Client: The target is the cyanophage baseplate Pam3 plug gp18 domain-containing protein.

Target sequence: MRDIPLEPIPNQSLSVTIGDNRWDITVKWCGSVMAVDLKLNDLPILQGQRVVAGSDVIPYEHLQAAGNFFFITENDDLPYWEAFGDTQRMVYLTPEELANGIQP

Starting nanobody: QVQLVESGGGLVQPGGRLRLSCAASGFKSNVRYMQWYRQSPGTERELVAAILIPVDYTDYGDSVKGRFTISRDNAKTTVYLEMNSLKPEDTATYYCSAFYGDDRYWGRGTQVTVSS

Computed backbone of the complex, before any changes:
């Protein structure tokens, strides 16, 4: 599990390299919820994905071969930019880590 | 159909212990984030514990930290809540919760009563 360093601002973009993969991440406030855009190696894979605590940021199994992201919050709070870097974190999980969930 | 089923609730004396279980079924892919909530009559549901299962990252509500432990079995089909040093204030209906896709799912709950 790897932390993605977010600033406590409403809208931000950052790039992170994990292994051979470059991720471009946009985290933005949509008035009532945070949303995420993702590119993997310049390929757009998500645009405007609304996020809640503990759900897969990439909700599609076929698009997470290079890993996935999660928001970790306190007390079931929705992800909200003022709390980034304090009580709320965005994290990256490897494909091997993702396979360790509760099996269907 | 997606289902979360809690078990293990009951009546226990103060200072006692219980273990709650939550079994998940009907999900088409791995469930990766599960939580325990509780609710007493006349109150809002409060977070008790959460686990990000792939890495066993855990978090706890302040009122239960150090007394309760969330865990999972090695088969990864069941999540547990070990409750130690139980107090009358822990009396509540305990609910299991999971995120899957964009939705949150709830079990029916199991009653825990702590009284002398």
């Amino acid at each position: 599990m790897r932390d993605i360093p977010l600033e406590p601002i409403p809208n931000q973009s950052l790039s992170v390299t994990i292994g051979d993969n470059r991720w471009d991440i946009t985290v933005k406030w949509c008035g009532s919820v945070m949303a995420v855009d993702l590119k993997l190696n310049d390929l757009p894979i998500l645009q405007g994905q609304r996020v809640v605590a503990g759900s897969d940021v990439i909700p599609y199994e076929h698009l997470q071969a290079a890993g996935n992201f999660f928001f970790i919050t306190e007390n079931d709070d929705l992800p909200y930019w003022e709390a980034f870097g304090d009580t709320q974190r965005m994290v990256y999980l490897t494909p091997e880590e993702l396979a360790n969930g509760i099996q269907p | 159909q997606v289902q979360l089923v809690e078990s293990g609730g009951g009546l226990v004396q103060p200072g006692g212990r219980l273990r709650l279980s939550c079994a998940a079924s009907g999900f088409k892919s791995n469930v990766r984030y599960m939580q325990w909530y509780r609710q007493s009559p006349g109150t809002e549901r409060e977070l008790v514990a959460a686990i990000l299962i792939p890495v066993d990252y855990t978090d706890y509500g302040d009122s239960v930290k150090g007394r309760f432990t969330i865990s999972r079995d090695n088969a990864k089909t069941t999540v547990y809540l070990e409750m130690n040093s139980l107090k009358p204030e822990d009396t509540a209906t305990y609910y299991c919760s999971a995120f899957y896709g964009d939705d949150r799912y709830w079990g029916r709950g199991t009653q825990v009563t702590v009284s002398s």

Consultant: All structures and binding effects here are computed predictions, untested by experiment.

Client: Numbering each chain sequentially, what does R32Y+F99N do in the nanobody?

Consultant: It is predicted to impair binding, so the starting design remains our template. In CDR1, R32 forms salt bridges with target D56 and E61, lies against F70 and L98, and hydrogen-bonds to the L98 backbone. In CDR3, F99 covers target V52 through S55. The mutant cannot be placed reliably, and the two effects cannot be separated.

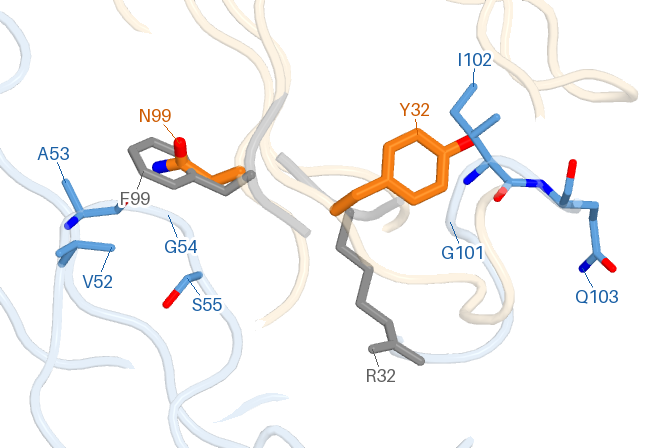
R32Y+F99N overlaid on the template's pose near target V52–S55 and G101–Q103, with old side chains gray, new ones orange and target residues blue. Dashes in these pictures mark polar contacts in a single prediction; a bond that most other predictions lack is treated as absent in the text.

Client: How about V55W+F99Y?

Consultant: This pair is also predicted to impair binding. V55 in CDR2 rests against target M1 and E97. Tryptophan adds bulk there, while tyrosine adds a hydroxyl to binder position 99. Either might crowd the interface, but the mutant's placement is too uncertain to tell.

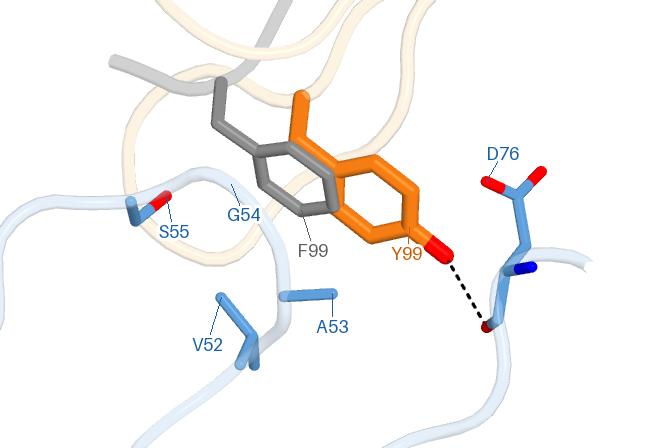
F99Y beside target V52–S55 and D76.

Client: What happens with R32Q alone?

Consultant: The prediction is impaired binding. Glutamine can still donate hydrogen bonds but has no charge to pair with target D56 and E61. Lost attraction is a plausible cause, though no dependable bound model shows it.

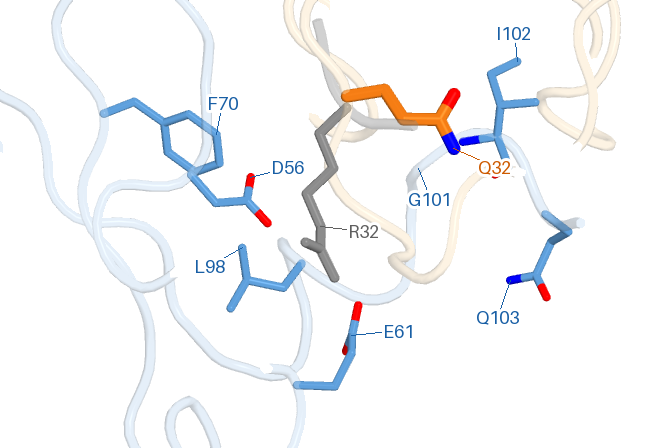
R32Q superimposed on the template's pose, with target D56, E61, F70 and L98.

Client: And a hydrophobic residue there, R32L?

Consultant: Leucine, too, is predicted to impair binding, and its contacts are unresolved. It could in principle suit target F70 and L98, but offers nothing to the neighboring acids. Together with the glutamine result, this suggests that the site prefers a positive charge.

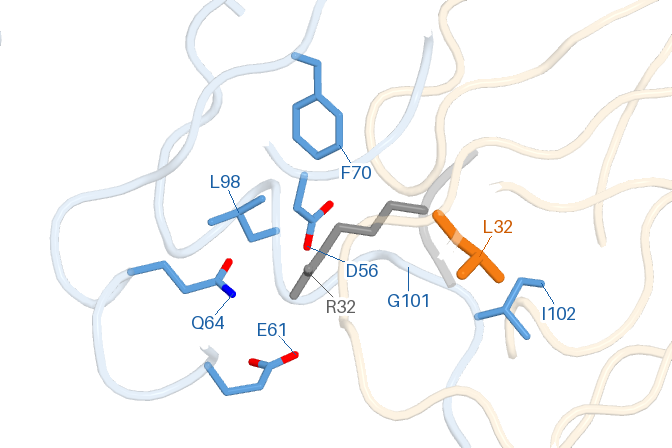
R32L laid onto the template's pose among target D56, E61, Q64, F70 and L98.

Client: What does Y33N do next door?

Consultant: It is predicted to impair binding. The ring of binder Y33 lies over target A53 and G54, whose small size lets a broad side chain approach the backbone. Asparagine may be too short to cover them, although the mutant has no trustworthy bound arrangement.

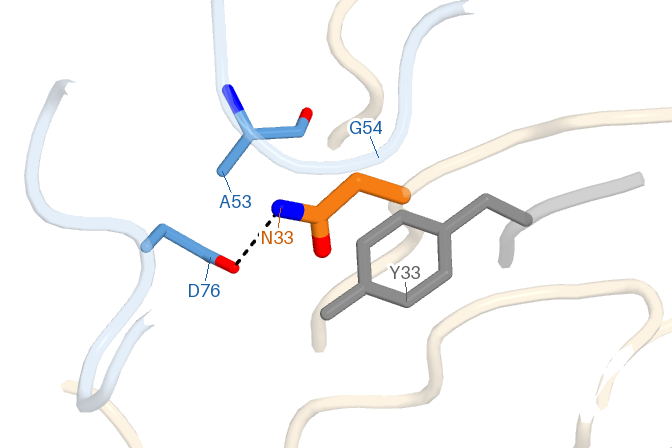
Y33N with target A53, G54 and D76.

Client: Suppose we take S29G+Y33R.

Consultant: Predicted binding is about unchanged, and the template stays. Binder S29 loses its hydrogen bond to target E61, which glycine only grazes. R33 keeps contact with target G54 and adds a salt bridge to D76. Elsewhere, binder F27 meets target P104, while binder N30 and R32 lose packing against target I102 and D56, respectively. The gains and losses appear to cancel.

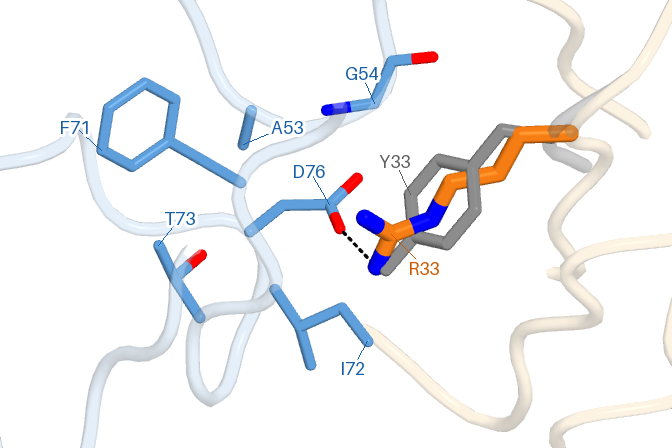
Y33R near target A53, G54, F71–T73 and D76.

Client: How does Y33L+D59T fare?

Consultant: Binding is predicted to be impaired. Leucine replaces the flat ring over target A53 and G54 with a branched side chain, and threonine removes a CDR2 charge that only skims target T73 and E74. Without a reliable model of the complex, neither mutation can be singled out.

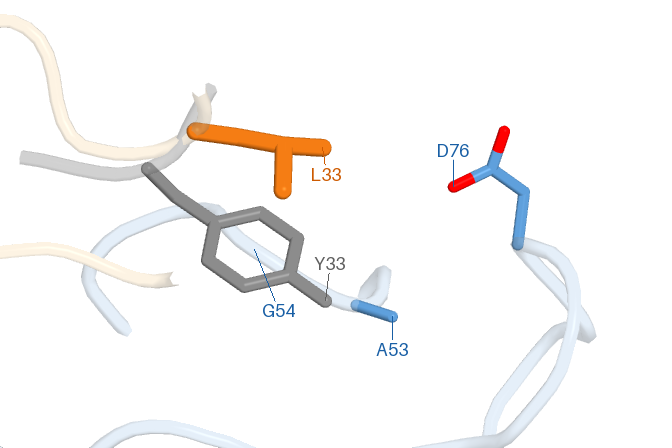
Y33L alongside target A53, G54 and D76.

Client: What about Y57E in CDR2?

Consultant: This mutation is predicted to improve binding, and the mutant becomes the template. Y57 lies against target M1 and I72 and hydrogen-bonds to R89. Glutamate instead forms a salt bridge with that arginine, and the charge pairing probably outweighs the lost ring. Binder D59 also gains a hydrogen bond to the target's N75 backbone, and framework L47 reaches target D76, though binder P54 loses contact with target L98.

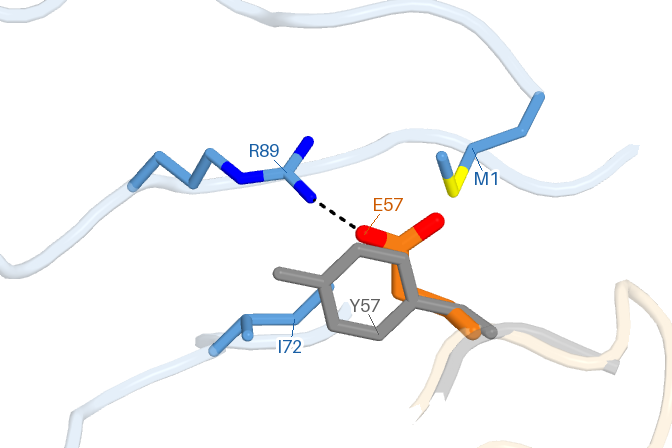
Y57E with target M1, I72 and R89.

Client: On that template, what does R32Y do by itself?

Consultant: It is predicted to impair binding severely. Here R32 pairs with target D56 and E61, hydrogen-bonds to Q64 and the L98 backbone, and leans on F70 and L98. Tyrosine's contacts cannot be assigned, but like glutamine and leucine it is neutral, which again points to a need for positive charge.

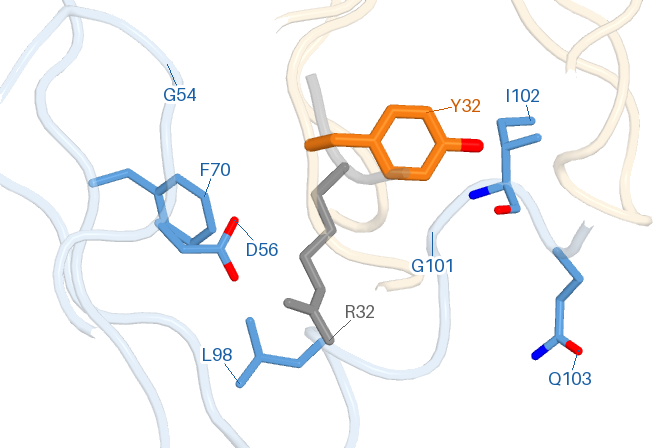
R32Y overlaid on the template's pose near target G54, D56, F70 and L98.

Client: And Y33V+D59T?

Consultant: The pair is predicted to impair binding. In this template, Y33 covers target A53 and G54 and also hydrogen-bonds to D76. Valine touches target G54 and F70 but cannot make that bond. T59 loses the bond to the target's N75 backbone and merely brushes I72 and T73. Binder F99 gains contact with target G54, but binder Q35 loses its bond to target D76, and V55 its contact with target L93. A thinner polar network around target N75 and D76 may explain the result.

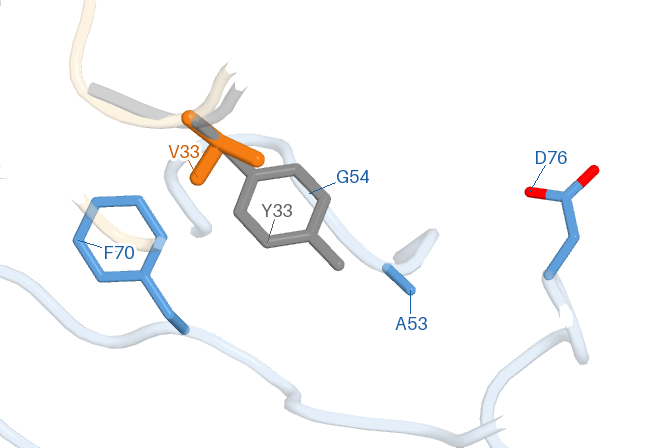
Y33V among target A53, G54, F70 and D76.

Client: What comes of V31T+E57Y?

Consultant: Strongly impaired binding is predicted, with no clear bound orientation. Restoring tyrosine removes the salt bridge to target R89. Binder V31 bonds to target I102 backbone to backbone, which threonine could also do, so that contact does not explain any added cost of V31T.

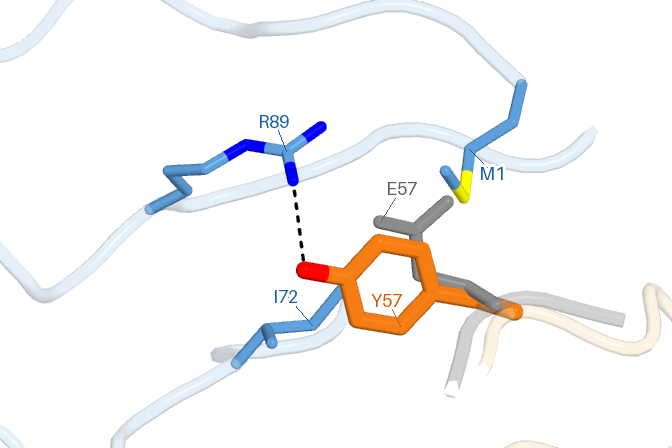
E57Y beside target M1, I72 and R89.

Client: How does L52T compare with the template?

Consultant: It is predicted to impair binding greatly. L52 in CDR2 sits against target F70 and L93, a hydrophobic patch. Threonine is shorter and carries a hydroxyl, so it probably covers the patch poorly, though its own contacts are uncertain.

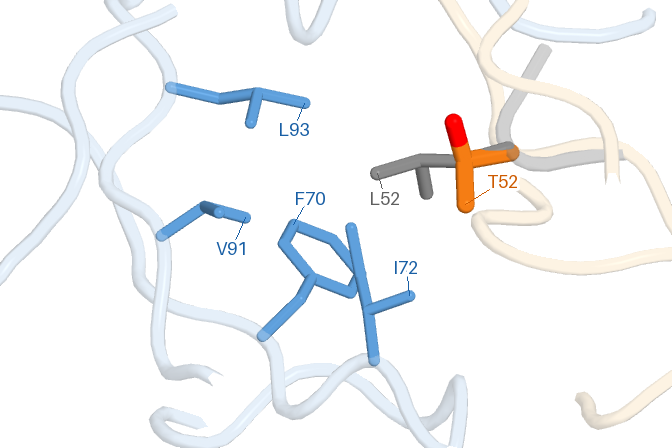
L52T superimposed on the template's pose, with target F70, I72, V91 and L93.

Client: What if we use L52I+D59P?

Consultant: That is also predicted to impair binding sharply, leaving no credible docked arrangement. Isoleucine stays hydrophobic but branches closer to the backbone, and may fit target F70 and L93 differently. Proline removes the side chain that bonds to target N75 and could distort the nanobody's backbone. Either or both could be responsible.

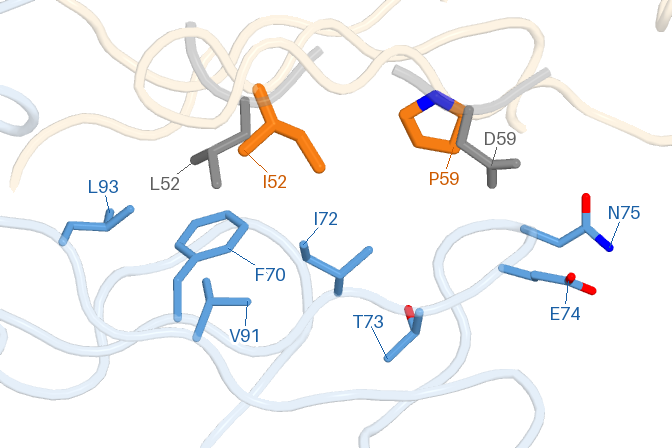
L52I+D59P near target F70, I72–N75, V91 and L93.

Client: Back in CDR1, what about N30Q+V31W?

Consultant: The predictions show heavily impaired binding. Binder N30 hydrogen-bonds to the backbone of target L98 and A99 and touches G101 and Q103, while V31 pairs with the backbone of target I102. Such bonds need precise spacing, which larger side chains might upset, but the mutant's geometry is not established.

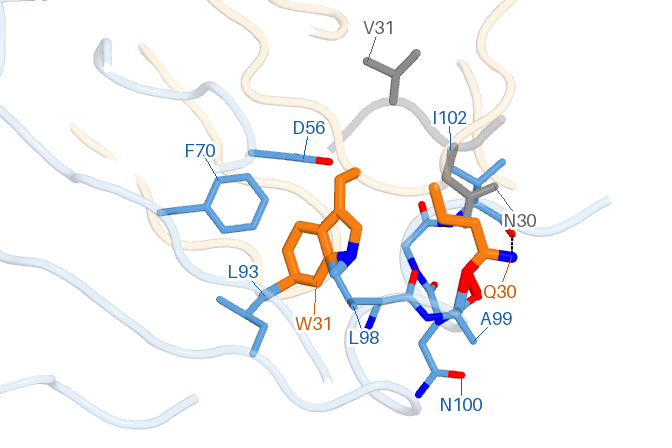
N30Q+V31W with target D56, F70, L93 and L98–I102.

Client: What is the effect of A50Y+F99Y?

Consultant: Together they are predicted to impair binding substantially. A50 in CDR2 hardly reaches target D76, and F99 now rests on target V52 and S55. Tyrosine may not fit in the space of an alanine, but the complex is too uncertain to confirm a clash. F99Y has appeared only alongside other mutations, so its own effect is unknown.

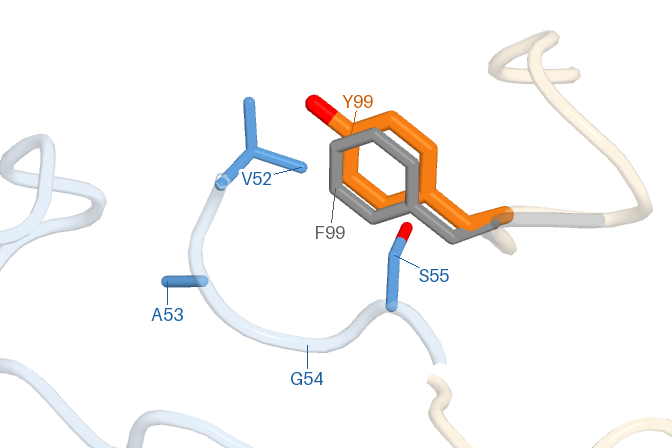
F99Y against target V52, A53, G54 and S55.

Client: And V55F+D59F?

Consultant: These are predicted to impair binding by a wide margin. Binder V55 nestles among target M1, L93 and E97, where a ring may be too bulky. Phenylalanine at binder position 59 cannot reproduce aspartate's hydrogen bond to target N75. Where either ring ends up is unclear.

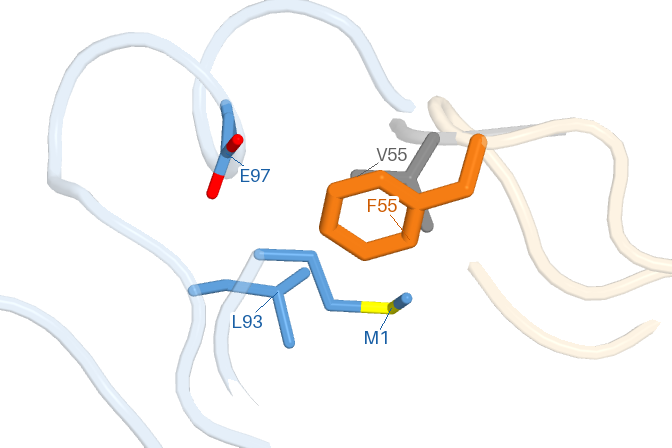
V55F near target M1, L93 and E97.

Client: What does R32K+F99N give?

Consultant: It is predicted to improve binding greatly, and becomes the template. K32 keeps the salt bridge to target D56 and lies against D56, F70 and L98, giving up arginine's bonds to E61, Q64 and the L98 backbone. N99 trades the ring's packing on target V52 and S55 for hydrogen bonds to S55 and the A53 backbone. Binder S29 loses packing against target E61, and Q35 its bond to target D76.

Retaining the charge while adding polar bonds plausibly explains the gain, but neither mutation appears alone. The earlier setback with F99N may reflect its partner R32Y, which is unfavorable by itself.

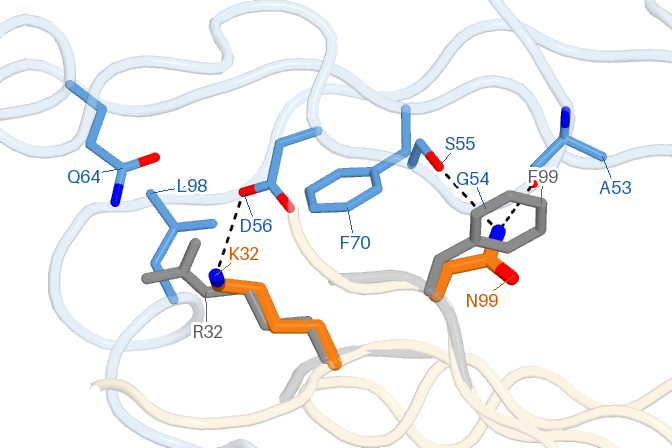
R32K+F99N with target A53–D56, Q64, F70 and L98.

Client: Which design is best overall?

Consultant: The one carrying R32K+Y57E+F99N, which is predicted to bind far better than the start and has a confidently modeled interface.

Its sequence: QVQLVESGGGLVQPGGRLRLSCAASGFKSNVKYMQWYRQSPGTERELVAAILIPVDETDYGDSVKGRFTISRDNAKTTVYLEMNSLKPEDTATYYCSANYGDDRYWGRGTQVTVSS

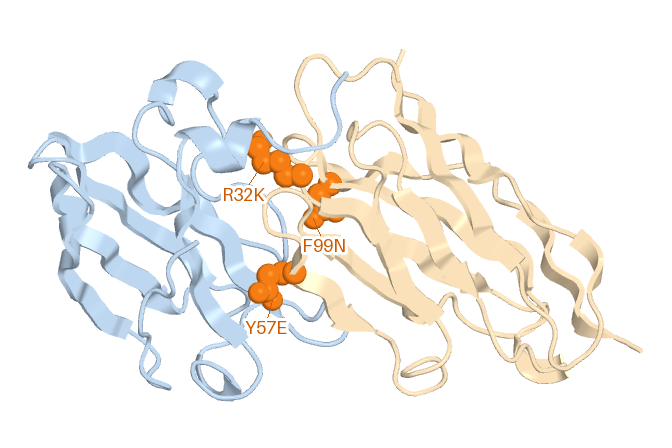
The final complex, with the target pale blue, the binder pale orange and side chains that differ from the start as orange spheres.

Client: So what does this target want from a binder?

Consultant: The predictions favor matched charges around a hydrophobic patch. Binder position 32 needs a long, positive side chain that reaches target D56 while lying along F70 and L98. Position 57 prefers glutamate opposite target R89, and position 52 leucine against target F70, I72 and L93. With lysine at 32, asparagine at 99 suits target A53 and S55.

The favored design also keeps binder N30 and V31 bonded to the backbone of the target's C-terminal stretch, Y33 over target A53 and G54, and V55 against target M1, L93 and E97. Binder D59 holds target N75, while Y37 and R104 engage target D76.

The predictions argue against a neutral residue at binder position 32, threonine at 52 and smaller side chains at 33, where arginine is tolerated alongside S29G. Enlarging 30, 31, 50 or 55, or replacing D59, also looks unfavorable, though that evidence comes only from paired mutations.